Researcher: The target is the putative phosphinothricin acetyltransferase YwnH: MTLRLAEHRDLEAVVAIYNSTIASRMVTADTEPVTPEDRMEWFSGHTESRPLYVAEDENGNVAAWISFETFYGRPAYNKTAEVSIYIDEACRGKGVGSYLLQEALRIAPNLGIRSLMAFIFGHNKPSLKLFEKHGFAEWGLFPGIAEMDGKRYDLKILGRELS

The starting nanobody, numbered sequentially rather than by an antibody scheme, is: QVQLVESGGGLVQAGGSLRLSCAASGFDFSEAAAYWYRQAPGKEREWVAAITSSGSSIRYADSVKGRFTISRDNAKNTVYLQMNSLKPEDTAVYYCNVVESLGFSRSIQYWGQGTQVTVSA

Predicted starting complex, target first:
Amino acid sequence: MTLRLAEHRDLEAVVAIYNSTIASRMVTADTEPVTPEDRMEWFSGHTESRPLYVAEDENGNVAAWISFETFYGRPAYNKTAEVSIYIDEACRGKGVGSYLLQEALRIAPNLGIRSLMAFIFGHNKPSLKLFEKHGFAEWGLFPGIAEMDGKRYDLKILGRELS
Amino acid sequence: QVQLVESGGGLVQAGGSLRLSCAASGFDFSEAAAYWYRQAPGKEREWVAAITSSGSSIRYADSVKGRFTISRDNAKNTVYLQMNSLKPEDTAVYYCNVVESLGFSRSIQYWGQGTQVTVSA
Repeated sequence: MTLRLAEHRDLEAVVAIYNSTIASRMVTADTEPVTPEDRMEWFSGHTESRPLYVAEDENGNVAAWISFETFYGRPAYNKTAEVSIYIDEACRGKGVGSYLLQEALRIAPNLGIRSLMAFIFGHNKPSLKLFEKHGFAEWGLFPGIAEMDGKRYDLKILGRELS
Repeated sequence: QVQLVESGGGLVQAGGSLRLSCAASGFDFSEAAAYWYRQAPGKEREWVAAITSSGSSIRYADSVKGRFTISRDNAKNTVYLQMNSLKPEDTAVYYCNVVESLGFSRSIQYWGQGTQVTVSA
């Protein structure tokens, strides 16, 4: 896979990859698909310091993305960012998650980020193990705050300091 | 109190033009994306056009590309829809929708009550 900055033409693929993760109830709190126009504001809000990257497969198709998001929006948190990694469900299980997380860890210091955080459902054991393998630790737990299909789920905050 | 007030609808002959306006108050319009939707009798509401809070990105439904133009004036807290080359198929109630994004998964939405557009053959 080849990583590059997202361009305007990638919006449909970014949304399609996100939507591919909804059915599992493992990755996102959204339970219904979103549209490209619903996410135009979010997409356009990324900057050089908080970028959106897309990953292209061998055929040039966008198959995954990495976003860096501002945490909480207060100046005291300017060196803290949230990272999100989304992989098309058809591409999972091929070491793609580890590659993308390694790339995020390589990129983040150059963006002025000192602390990197990820918000992962407590039942998403594969993602928790992946992030922990790469030096993330549990910094927080929000018990039962997500409700999907009549069930309540924990949200974990995994964090890592960057040198 | 948040308010969205659409205006500019009416009756027009096919091939004519109308300009819709949506005036916003009671929230920070300059931080919100704006949308036009329409609903014809007996049909589901459909998206027509979108513009980001800064105006940096604009999208249209295929059915209106080249005929409709969305724009905004943040100093006047207003979003516009210029509708040219109108067809009878454009007959609908047109709704203004304004959305504040708080992140990928979080938003606050406001809807107007709509303005009727009728295009006669």

Where does it sit?

Modeller: Against the target helix carrying E37, R39, M40, E41 and W42, with H8, E12 and Y18 nearby. Every structure and outcome here is a computer prediction, not a measurement.

Researcher: In CDR1, A33 packs on target E41. CDR2's S57 hydrogen-bonds to target H8. In CDR3, S101 contacts target E41, and F104 target Y18, R39 and W42. Does A33G/S57D/S101Y/F104P undermine this?

Modeller: No, it builds on it in the prediction and becomes the incumbent. Y101 hydrogen-bonds to target R39 and the D38 backbone, and packs on R39, E41 and W42. P104 keeps a backbone bond to target R39 and settles against W42, W65, E69 and S84. D57 adds packing on target H8 and M40, while G33 only grazes E41. Broader packing probably helps, though no substitution is isolated.

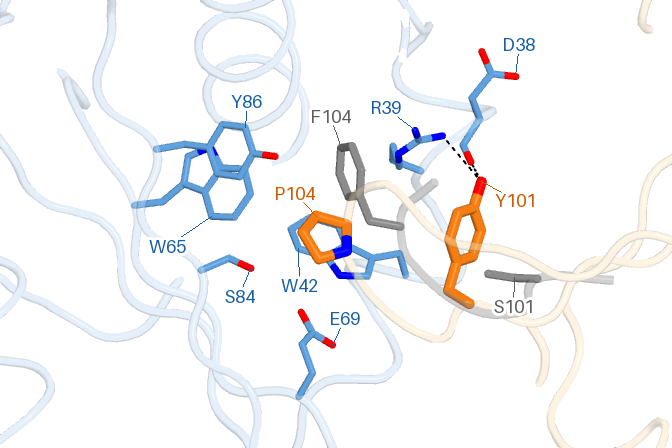
F104P and S101Y near target R39, W42 and W65, with old side chains gray, new ones orange and target residues blue. The close-ups each come from a single predicted structure, whose polar contacts are dashed; some don't hold up in repeat predictions, and the text doesn't count them.

Researcher: In CDR3, L102 skims target E69, T70 and E82, and S105 rests on target Y18. What does L102F/S105D do?

Modeller: Predicted binding strength increases, so both carry forward. F102 stays peripheral, but D105 adds hydrogen bonds to target T28 and the A29 backbone. A carboxylate anchoring that loop is the likelier explanation.

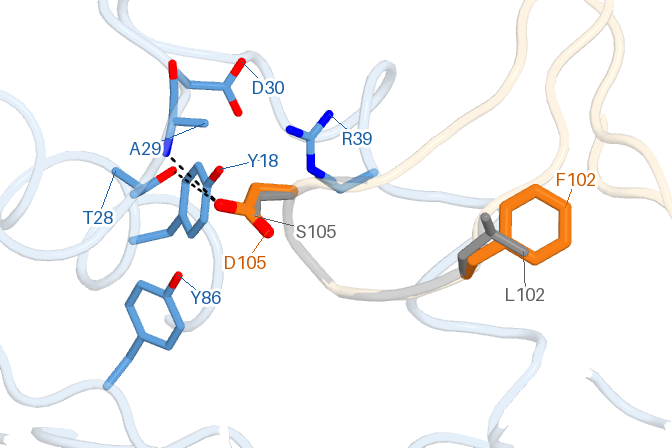
S105D and L102F with target Y18, T28 and A29.

Researcher: CDR1's A32 grazes target E41, and CDR3's G103 target W42 and E69. Is A32S/G103R deleterious?

Modeller: Yes, severely, as modelled. R103 gains a salt bridge to target E82, but D105 loses target Y18 and T28, and binder R59 its bridge to E37. Replacing glycine may distort the loop.

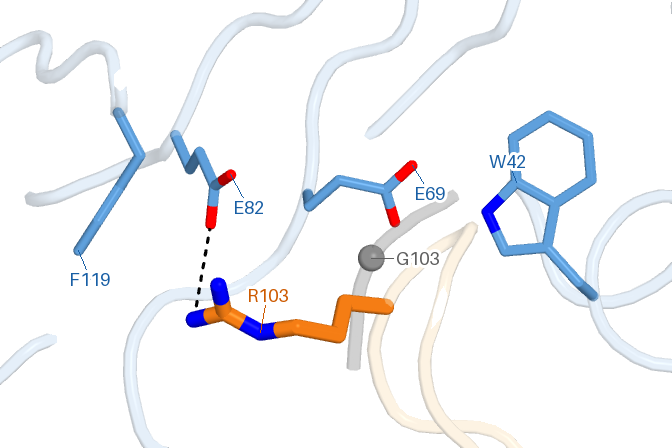
G103R beside target W42, E69 and E82.

Researcher: CDR2's R59 forms salt bridges with target E12 and E37, while F102 is peripheral. Would R59I/F102R disrupt binding?

Modeller: Yes, predicted binding is badly disrupted. I59 packs on target E37 and M40 but cannot pair with the acids. R102's new bond to the target Y72 backbone apparently fails to compensate.

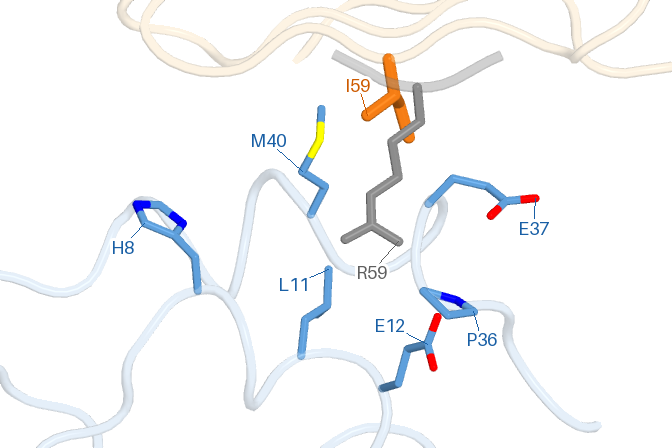
R59I among target E12, E37 and M40.

Researcher: CDR1's Y35 packs on target E37 and bonds to its backbone. G33 and S56 brush target E41 and S44, and Y101 lies across R39, E41 and W42. How would G33T/Y35R/S56G/Y101W change the interaction?

Modeller: It is expected to weaken it greatly. No reliable pose emerges, so contacts cannot explain it, though replacing both bonding tyrosines is a plausible cause.

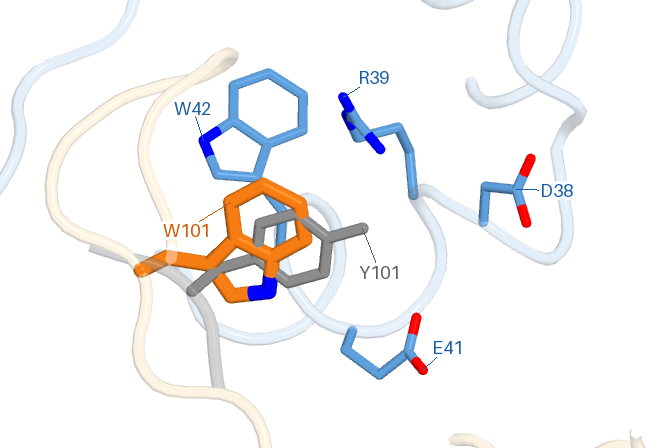
Y101W with target D38, R39, E41 and W42.

Researcher: CDR2's T52 packs on target M40. Y101 bonds to target R39, G103 skims W42, and D105 holds the T28 loop. Does T52L/Y101L/G103I/D105M undermine the incumbent?

Modeller: Yes, heavily in the prediction, and the placement is again uncertain. None of these hydrophobic side chains can reproduce the hydrogen bonds of Y101 or D105, which may matter.

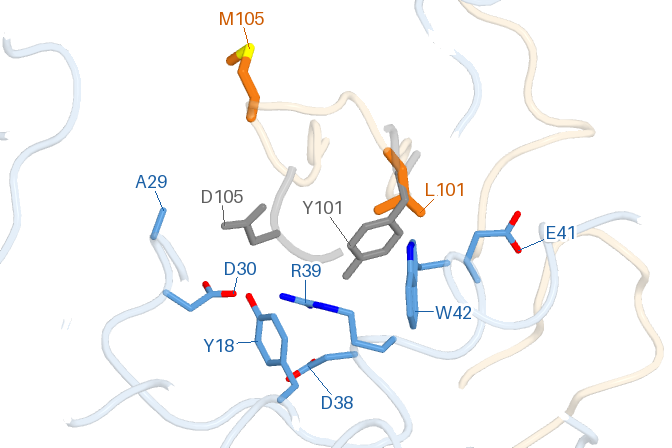
D105M and Y101L, overlaid on the earlier design's pose, near target Y18, A29 and R39.

Researcher: Y35 bonds to the target E37 backbone, and D105 to target T28 and A29. What is the impact of Y35H/D105V?

Modeller: Computed binding strength decreases. The shorter H35 hardly reaches target E37, and V105 retains only packing on Y18. Either loss of hydrogen bonding could be responsible.

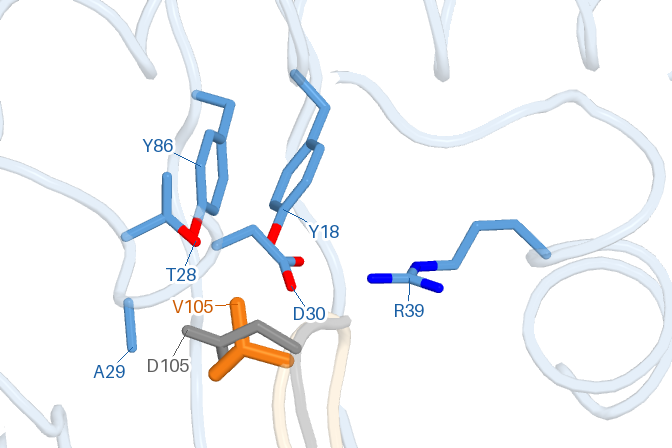
D105V beside target Y18, T28 and A29.

Researcher: CDR3's E100 and Q109 make no lasting target contact. Is E100R/Q109E deleterious?

Modeller: No, it is predicted to be advantageous, and this variant becomes the incumbent. Neither new residue holds a target contact, so the contacts offer no explanation. An effect on loop shape or overall charge is conceivable.

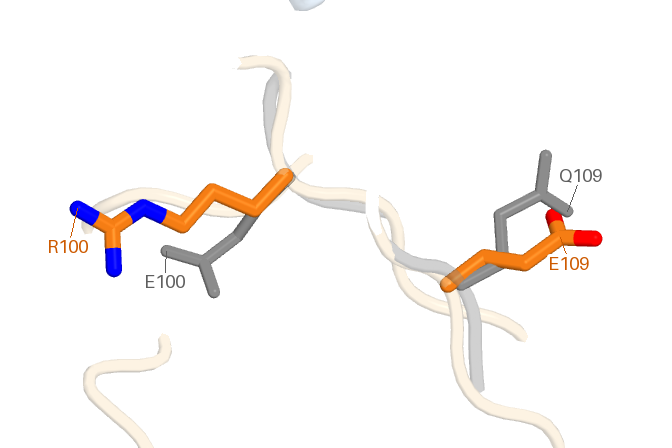
E100R and Q109E, with no target residue close enough to draw.

Researcher: F102 skims target E69, T70 and E82, and CDR3's R106 forms a salt bridge with E82. Would F102V/R106T disrupt binding?

Modeller: Yes, the model predicts a large loss. V102 skims the same residues, while T106 loses steady contact. That points to the missing charge pair, although valine may contribute.

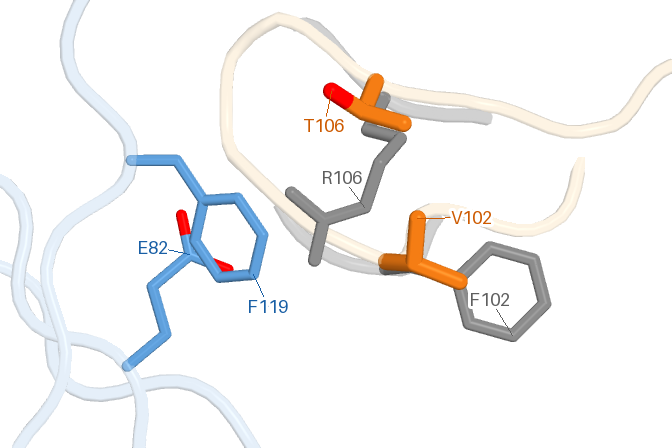
F102V and R106T with target E82 and F119.

Researcher: In CDR2, S54 has no stable contact and I58 brushes target M40. How would S54T/I58T change things?

Modeller: Predicted binding is about the same, and the incumbent stays. Both threonines remain marginal, which probably explains the tolerance, though D57 stops packing on target H8.

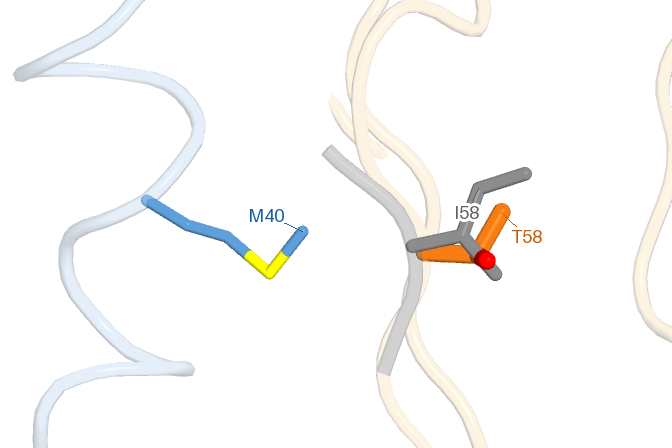
I58T next to target M40.

Researcher: T52 and D57 pack on target M40, G103 skims E69, and P104 sits against W42, W65, E69, S84 and Y86. Does T52I/D57E/G103S/P104F undermine that?

Modeller: Yes, it is predicted to. I52 keeps target M40, E57 loses it, and S103 packs on E69. F104 reaches target V15, Y18 and V34 but leaves E69, S84 and Y86, while D105 loses both hydrogen bonds. The larger ring may displace its neighbour.

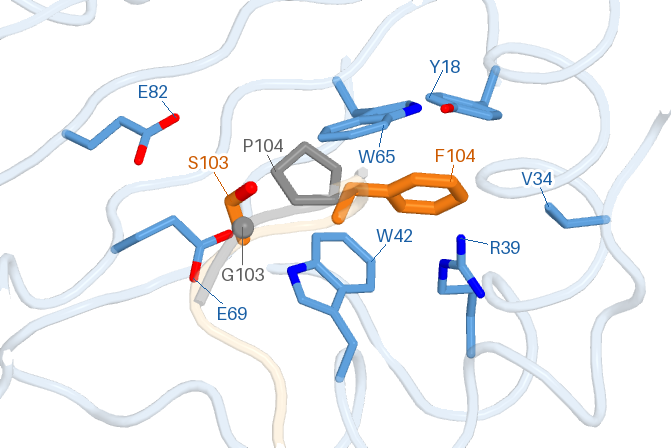
P104F and G103S with target Y18, V34, W42 and E69.

Researcher: G33 grazes target E41 and T52 rests on target M40. What is the impact of G33H/T52Q?

Modeller: Expected binding strength falls sharply, with no trustworthy pose to inspect. Larger side chains may not fit this close to the helix, but that is inference.

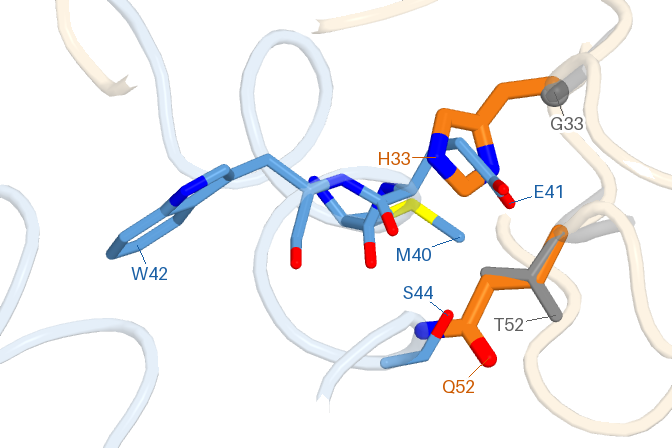
T52Q and G33H, overlaid on the earlier design's pose, near target M40, E41 and S44.

Researcher: CDR1's E31 brushes target E41, R59 pairs with target E12 and E37, Y101 bonds to D38 and R39, and F102 skims E69. Is E31D/R59H/Y101F/F102V deleterious?

Modeller: Yes, by prediction. H59 and F101 keep their packing but lose the salt bridges and hydrogen bonds respectively, and D57 loses target H8 and M40. D31 and V102 stay marginal. Packing alone seems insufficient here.

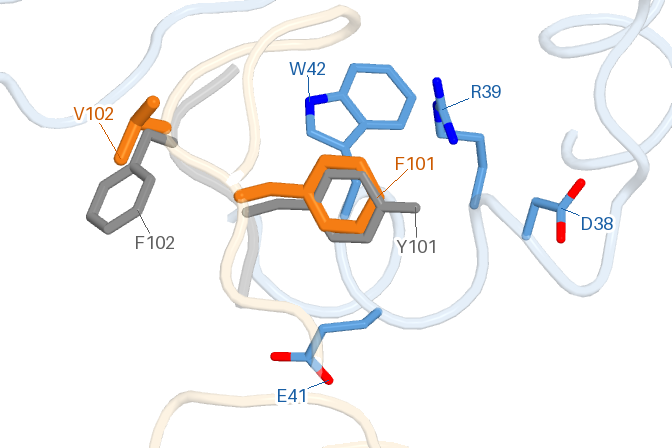
Y101F and F102V with target D38, R39, E41 and W42.

Researcher: Y35 holds target E37, and CDR2's S53 bonds to target E41 through both backbone and side chain. Would Y35S/S53A disrupt binding?

Modeller: Yes, modelled binding suffers. S35 has no steady contact, presumably being too short, and A53, lacking a hydroxyl, keeps only the backbone bond.

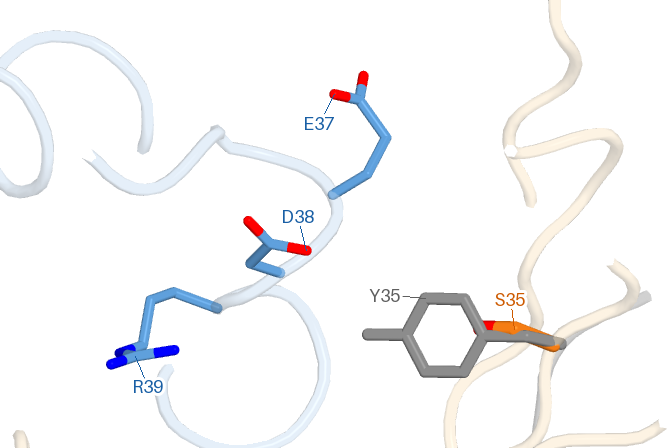
Y35S near target E37, D38 and R39.

Researcher: Y35 packs on target E37, and P104 against target W42 and the neighbouring strands. How would Y35T/P104F change the interaction?

Modeller: It is predicted to weaken it considerably. T35 loses target E37. F104 moves toward target Y18 and V34, and D105 loses Y18, T28 and A29. Two anchors fail together, which could explain the size of the drop.

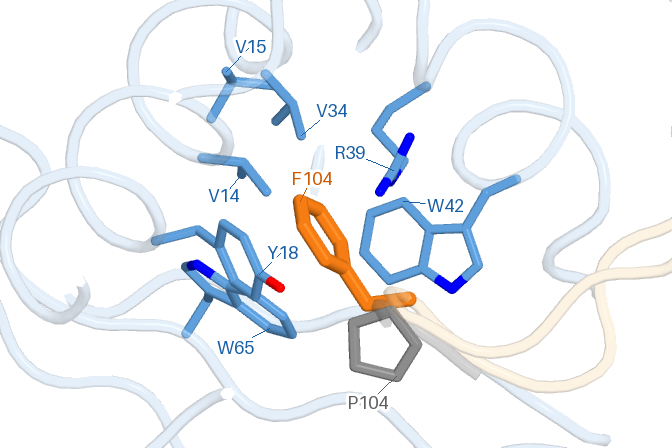
P104F among target Y18, V34, R39, W42 and W65.

Researcher: D57 bonds to target H8 and packs on H8 and M40, while P104 lies against target W42 and W65. Does D57Y/P104F undermine the incumbent?

Modeller: Yes, the predicted loss is large. Y57 only packs on target H8. D105 again loses both hydrogen bonds, as it does whenever phenylalanine returns to 104, suggesting that proline helps position it.

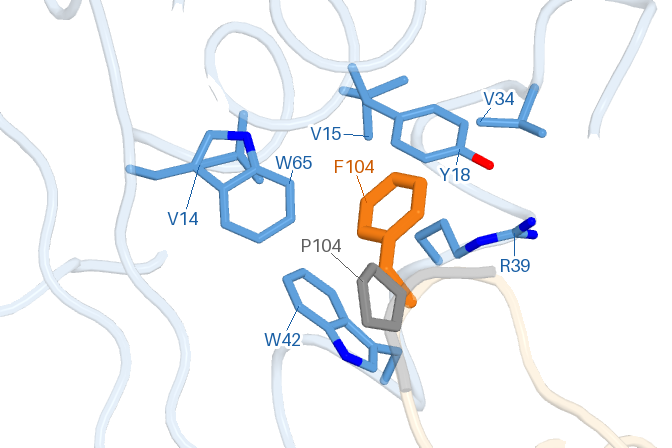
P104F with target V15, Y18, V34 and W42.

Researcher: Which design is best overall?

Modeller: The one carrying A33G/S57D/E100R/S101Y/L102F/F104P/S105D/Q109E. It has a confidently modelled interface and is predicted to bind far better than the start: QVQLVESGGGLVQAGGSLRLSCAASGFDFSEAGAYWYRQAPGKEREWVAAITSSGSDIRYADSVKGRFTISRDNAKNTVYLQMNSLKPEDTAVYYCNVVRYFGPDRSIEYWGQGTQVTVSA

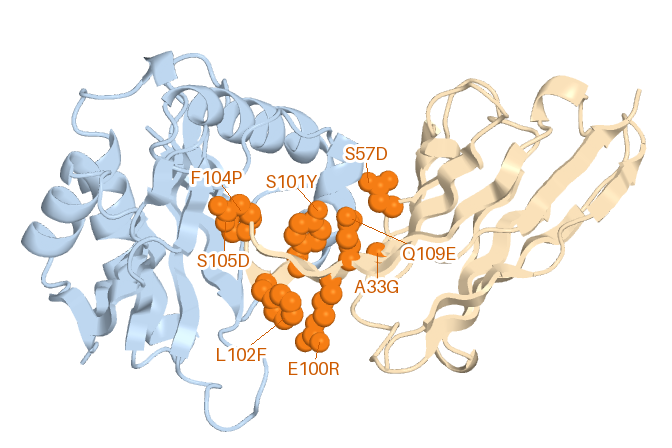
The final complex, with the target pale blue, the binder pale orange and side chains that differ from the start as orange spheres.

Researcher: What does this target want from a binder?

Modeller: The predictions favor packing secured by polar contacts. Along the target's E37 to W42 stretch, that means tyrosines at binder positions 35 and 101, with both reach and a hydroxyl, and serine at 53 for target E41. Binder W47 packs on target E37, and the small A50 and T52 on M40. Arginines at 59 and 106 meet target E12, E37 and E82, while aspartates at 57 and 105 bond to target H8 and the T28 loop. Compact proline at 104 fits against target W42 and W65. The R100/E109 pair is favored without an evident contact.

The predictions disfavor bulk at binder 33 and 103, phenylalanine at 104 alongside D105, shorter residues at 35, and trading charged or hydrogen-bonding groups for packing alone. Since every variant combines substitutions, these preferences for single positions remain inferences.